# Designing a nanobody against a HicB family antitoxin

The target is a type II toxin-antitoxin system HicB family antitoxin from Bacteroidota.

Target sequence: MRKLRAIISKGPEDYGAWIEKFPGVYGAGETVAEAKKNLKEGLKLYVKHNEVPDWLKNKEYVVIYKYDSQSFLNYFKGIFTNAALERLSGINQRQINHYATGRKKPRPEQLKKLEIGIHKLAGELLAVEL

Starting nanobody, numbered sequentially along the chain: QVQLVESGGGLVQAGGSLRLSCGASGTISLFENLGWYRQASGKQRELVASIDDDWIIDYADSVKGRFTISRDNAKNTVYLQMNSLKPEDTAVYYCKAREAAGVDASAYWGQGTQVTVSS

All structures and binding outcomes here are predicted, not measured.

## Round 1: D104->Y

Q: How does D104->Y in the binder's CDR3 compare with the starting design, our first reference?

A: It is computed to be strongly unfavorable. D104 has no lasting target contact, yet with tyrosine the binder cannot be placed reliably. The contacts do not explain why.

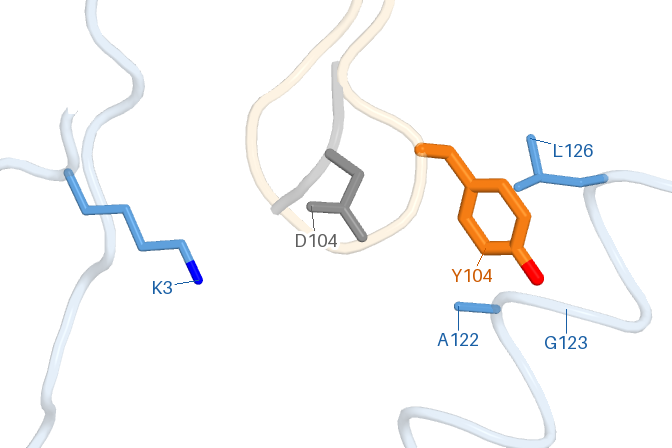
D104->Y with target K3, A122, G123 and L126, showing the old side chain in gray, the new in orange and target residues in blue. These views use one predicted model apiece and draw its polar contacts as dashes; the discussion ignores those that don't recur across predictions.

## Round 2: D54->V

Q: What does D54->V in CDR2 do?

A: The mutation is computed to be favorable and becomes the reference. The binder trades this aspartate's salt bridge with target K40 for valine packing against target K37, whose hydrocarbon stem plausibly suits a nonpolar neighbor. Binder E32 now pairs with target K40, and binder A101 meets target I64.

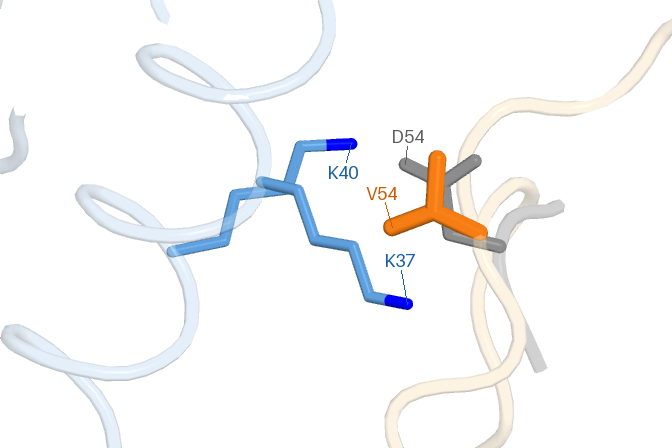
D54->V with target K37 and K40.

## Round 3: D52->Y + I56->Q + I57->W

Q: How does CDR2 take D52->Y + I56->Q + I57->W?

A: The set is computed to be very unfavorable. In the reference, binder D52 pairs with target K40, binder I56 rests on helical target residues K37, K40 and E41, and the binder's backbone at 57 hydrogen-bonds to target K44. The variant has no dependable pose, and no single mutation can be blamed.

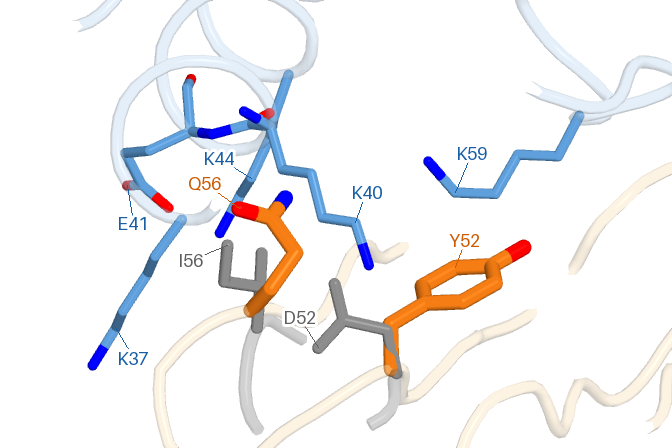
I56->Q and D52->Y overlaid on the reference pose, with target K37, K40, E41, K44 and K59.

## Round 4: D52->N + V54->L + D58->L

Q: What follows from D52->N + V54->L + D58->L, all in CDR2?

A: A strongly unfavorable result is computed, with uncertain docking. Neutral residues cannot keep the salt bridges from binder D52 to target K40 and from binder D58 to target K59. That may matter more than enlarging the side chain facing target K37.

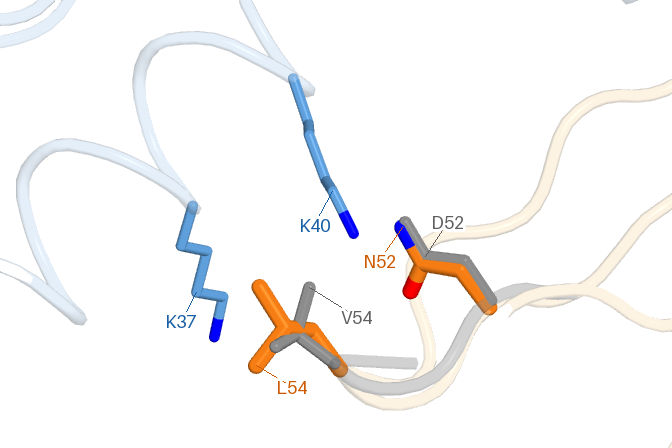
V54->L and D52->N overlaid on the reference pose, with target K37 and K40.

## Round 5: D52->L + E99->R

Q: How does D52->L + E99->R, spanning CDR2 and CDR3, fare?

A: This pair is computed to be highly unfavorable, and no reliable complex emerges. Binder E99 only grazes target V62, so losing D52's attraction to target K40 is the likelier cause, though added positive charge may also suit this lysine-rich surface poorly.

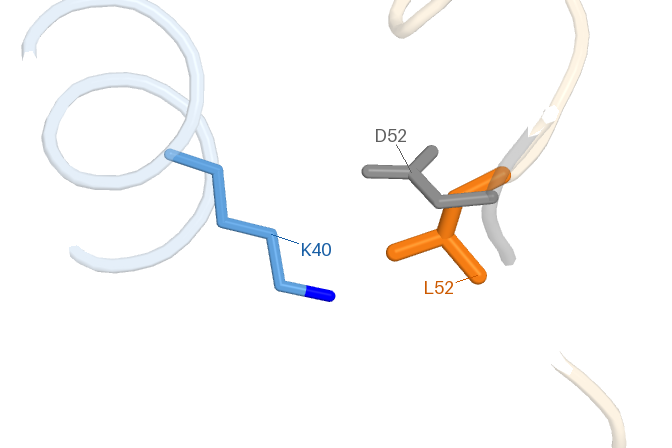
D52->L overlaid on the reference pose, with target K40.

## Round 6: V54->W + I56->L + D58->V

Q: What is the effect of V54->W + I56->L + D58->V in CDR2?

A: The effect is computed to be strongly unfavorable, leaving the pose unresolved. Binder positions 54 and 56, both against target K37, change shape, while 58 loses the charge that pairs with target K59. Crowding or lost attraction could be responsible.

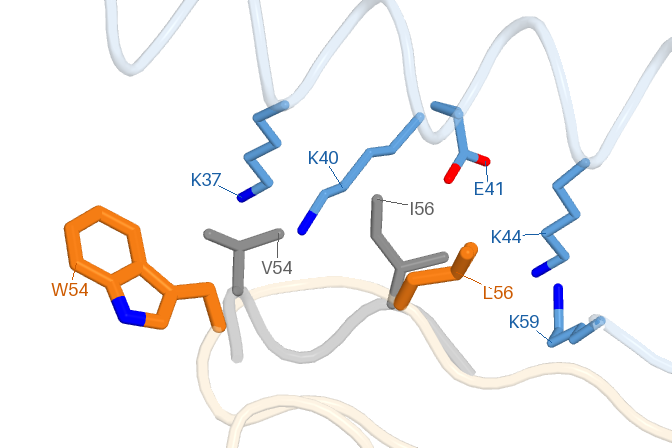
V54->W and I56->L overlaid on the reference pose, with target K37, K40, E41, K44 and K59.

## Round 7: D53->H + I56->L + I57->V

Q: Where does D53->H + I56->L + I57->V leave the binder?

A: These CDR2 mutations are computed to be very unfavorable, with no trustworthy placement. Histidine removes binder D53's salt bridge to target K40. That is a plausible cause, although the conservative swaps at 56 and 57, which face target E41 and K44 respectively, may contribute.

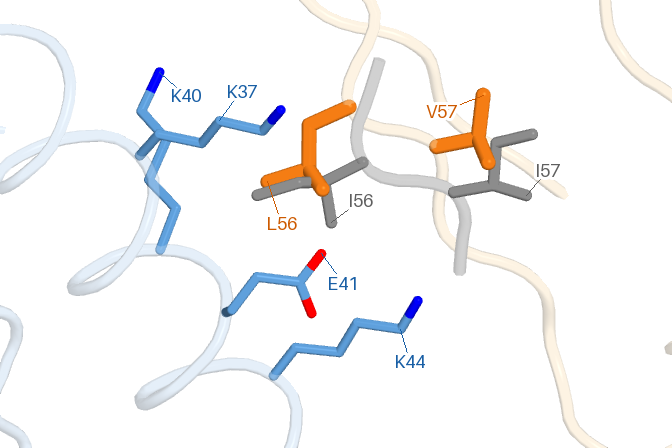
I56->L and I57->V with target K37, K40, E41 and K44.

## Round 8: D52->T

Q: What happens with D52->T alone?

A: It is computed to be strongly unfavorable. Threonine is small and polar but cannot form a salt bridge with target K40, and the pose becomes uncertain. Changing binder D52 is thus enough by itself to unsettle the model.

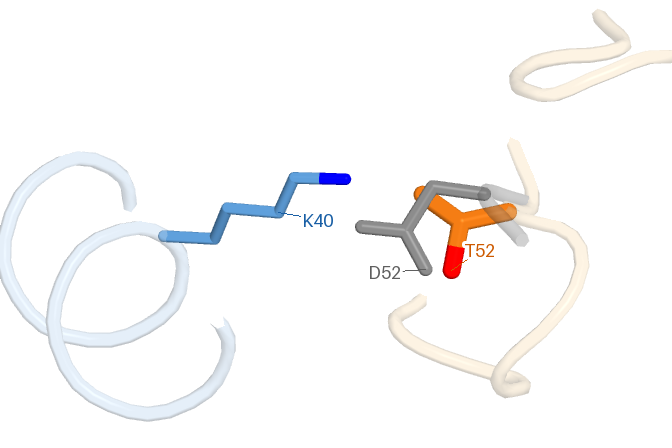
D52->T overlaid on the reference pose, with target K40.

## Round 9: V54->F + I57->L

Q: How does V54->F + I57->L in CDR2 compare with the reference?

A: The pair is computed to be favorable and becomes the new reference. Where valine reaches only target K37, phenylalanine spreads across target A33, K36, K37 and K40. Binder L57 keeps the backbone hydrogen bond to target K44. Binder D58 and Y59 gain polar contacts with target K48, and binder R98 bonds to target K59's backbone. The ring probably helps, but neither mutation is isolated.

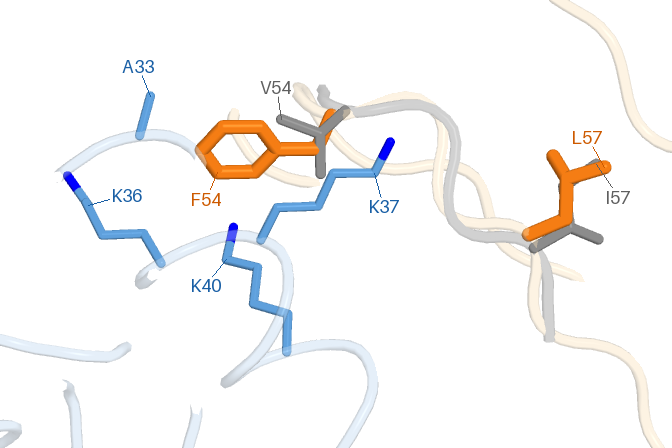
V54->F and I57->L with target A33, K36, K37 and K40.

## Round 10: E32->Q

Q: What does E32->Q in CDR1 bring?

A: Here the mutation is computed to be unfavorable. Binder E32's salt bridge to target K40 disappears, and glutamine finds no stable partner in this design, which probably explains the decline. Framework Y37 also stops packing against target N58.

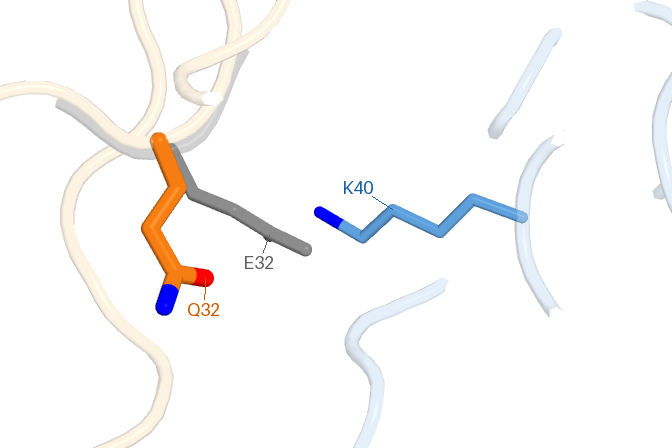
E32->Q with target K40.

## Round 11: D52->F

Q: How is D52->F received in CDR2?

A: The outcome is computed to be highly unfavorable, without a settled pose. The bulky ring offers no negative charge to replace binder D52's pairing with target K40.

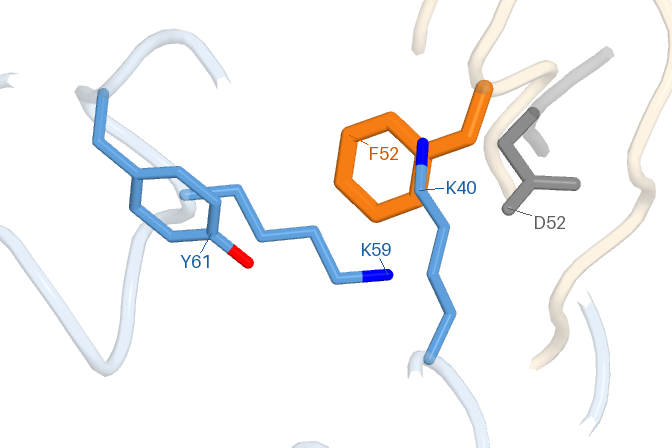
D52->F with target K40, K59 and Y61.

## Round 12: L57->I + A100->L + S106->A

Q: What comes of L57->I + A100->L + S106->A, across CDR2 and CDR3?

A: Together they are computed to be unfavorable. Binder 57 retains its backbone bond to target K44, and 100 and 106 still lack steady contacts. The losses lie elsewhere: binder D58 and Y59 release target K48, and binder R98 leaves target M1, suggesting an indirect shift.

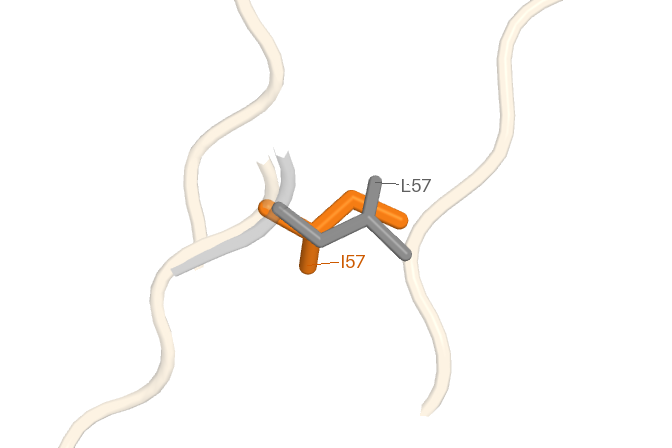
L57->I, with no target residue near enough to draw.

## Round 13: S50->L + R98->E + A107->N

Q: How does the binder fare with S50->L + R98->E + A107->N?

A: The trio is computed to be strongly unfavorable, and docking becomes unreliable. CDR3's R98 packs against target M1, Y61 and V62 and hydrogen-bonds to the backbone of target K59 and Y61; glutamate's side chain cannot donate such bonds. Leucine at binder 50 may also crowd target K59, while binder A107 merely brushes target M1.

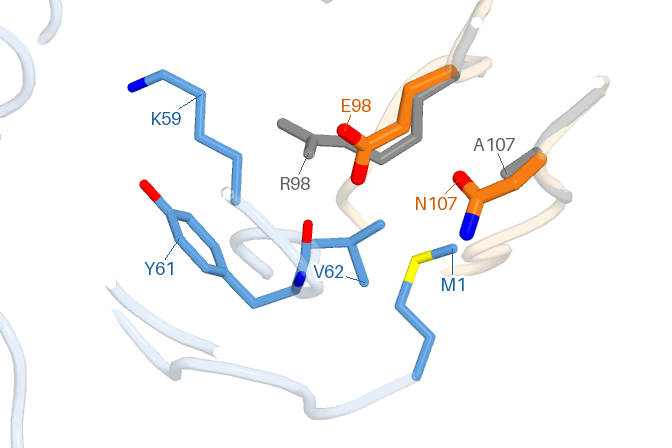
R98->E and A107->N overlaid on the reference pose, with target M1, K59, Y61 and V62.

## Round 14: D52->E

Q: What does the charge-preserving D52->E do?

A: It is computed to be very unfavorable, with no credible pose. Glutamate is just one methylene longer, so binder position 52 apparently needs aspartate's geometry as well as its charge to pair with target K40.

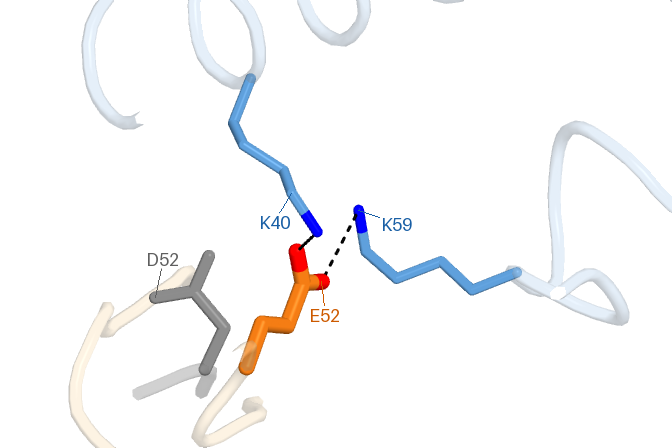
D52->E with target K40 and K59.

## Round 15: L57->V + A107->T

Q: What is the verdict on L57->V + A107->T?

A: An unfavorable change is computed. Binder 57 still bonds to target K44 through its backbone, and binder 107 still skims target M1. Binder R98 loses its packing against target M1, but the mutated residues' own contacts offer no explanation.

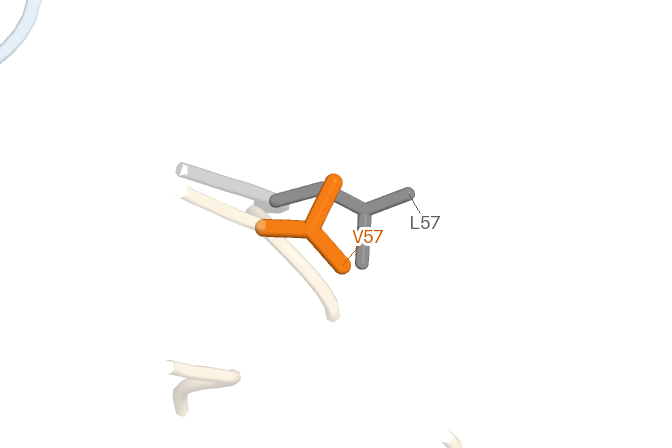
L57->V, with no target residue within drawing range.

## Round 16: D58->L + R98->L

Q: How does D58->L + R98->L, in CDR2 and CDR3, turn out?

A: It is computed to be highly unfavorable, leaving the binder's position in doubt. Leucine can reproduce neither binder D58's salt bridges to target K48 and K59 nor R98's side-chain hydrogen bonding toward the target backbone. Either loss could account for this.

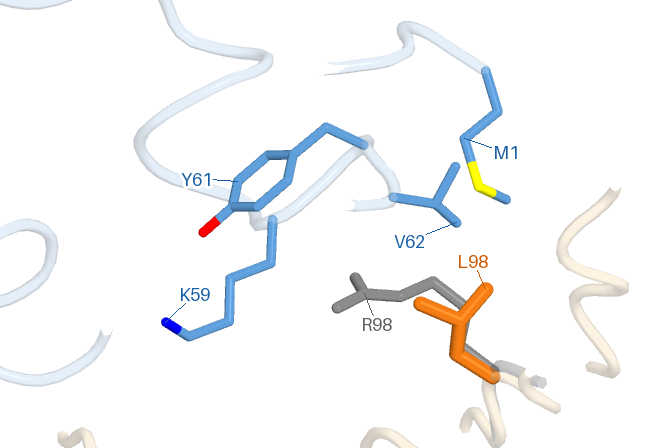
R98->L overlaid on the reference pose, with target M1, K59, Y61 and V62.

## Round 17: E32->Q + I56->V + R98->N

Q: What results from E32->Q + I56->V + R98->N, one mutation in each CDR?

A: The combination is computed to be favorable and takes over as the reference. Binder Q32 gives up target K40 but now packs against target V62 and V63, hydrogen-bonding to the latter's backbone. Binder V56 keeps isoleucine's contacts, and N98 preserves the bonds to target K59 and Y61 with less packing. Binder A100, V103 and A105 gain target V62, K3 and M1 respectively, while binder F54 loses target K40.

Since E32->Q alone is computed to be unfavorable, context matters. The shorter N98 may let CDR1 and CDR3 approach the target's strands, though this is not tested separately.

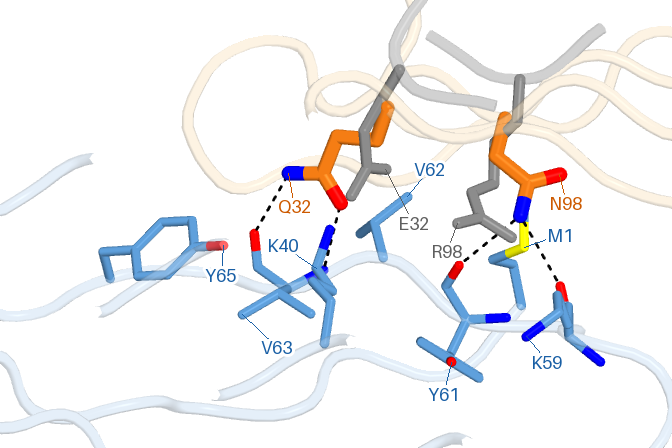
R98->N and E32->Q with target M1, K40, K59, Y61, V62, V63 and Y65.

## Round 18: F54->P + D58->G + S106->Y

Q: What does F54->P + D58->G + S106->Y produce?

A: The result is computed to be strongly unfavorable, with no convincing pose. The binder loses the ring covering target A33, K36 and K37 and the acid paired with target K59. Proline and glycine may also distort CDR2, and tyrosine adds bulk where binder S106 hardly meets target M1.

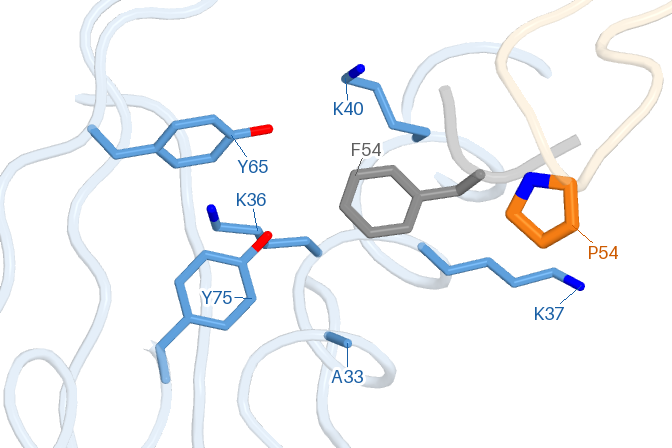
F54->P overlaid on the reference pose, with target A33, K36, K37, K40, Y65 and Y75.

## What the target wants

The best design comes from round 17 and carries E32->Q + D54->F + I56->V + I57->L + R98->N. Its interface is modelled confidently, and its predicted binding is far more favorable than the starting design's.

Final sequence: QVQLVESGGGLVQAGGSLRLSCGASGTISLFQNLGWYRQASGKQRELVASIDDFWVLDYADSVKGRFTISRDNAKNTVYLQMNSLKPEDTAVYYCKANEAAGVDASAYWGQGTQVTVSS

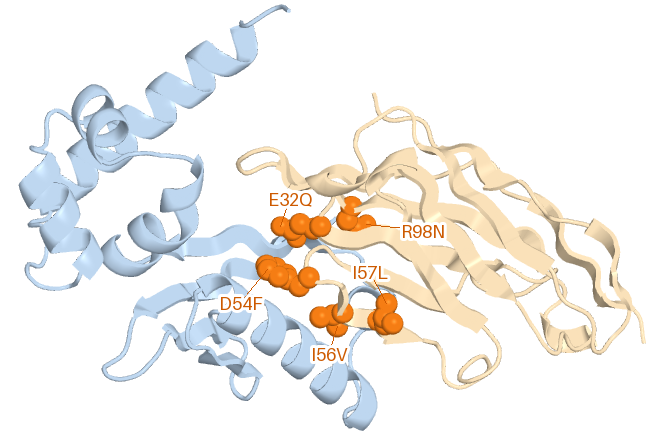
The final complex, with the target in pale blue, the binder in pale orange and side chains differing from the start as orange spheres.

The predictions favor acids facing the target's lysines: binder D52 and D53 at target K40, and binder D58 at target K59. The evidence is strongest for D52, where even glutamate is unfavorable; D53 and D58 change only alongside other mutations.

Beside these charges, the predictions favor nonpolar cover for the target helix, with phenylalanine at binder 54 and valine or isoleucine at 56. Binder 57 bonds to target K44 through its backbone, with leucine tentatively preferred. Framework Y37 and L47 hold target N58, and binder S50 rests against target K59.

Along the target's K59 to V63 stretch, the favored side chains donate hydrogen bonds to the backbone: binder K96, N98 and, in this combination, Q32. Small binder residues A100, V103 and A105 fit around target M1, K3 and V62.

The predictions argue against replacing the CDR2 aspartates at 52, 53 and 58, putting tyrosine at binder 104 and, less certainly, using leucine or glutamate at binder 98.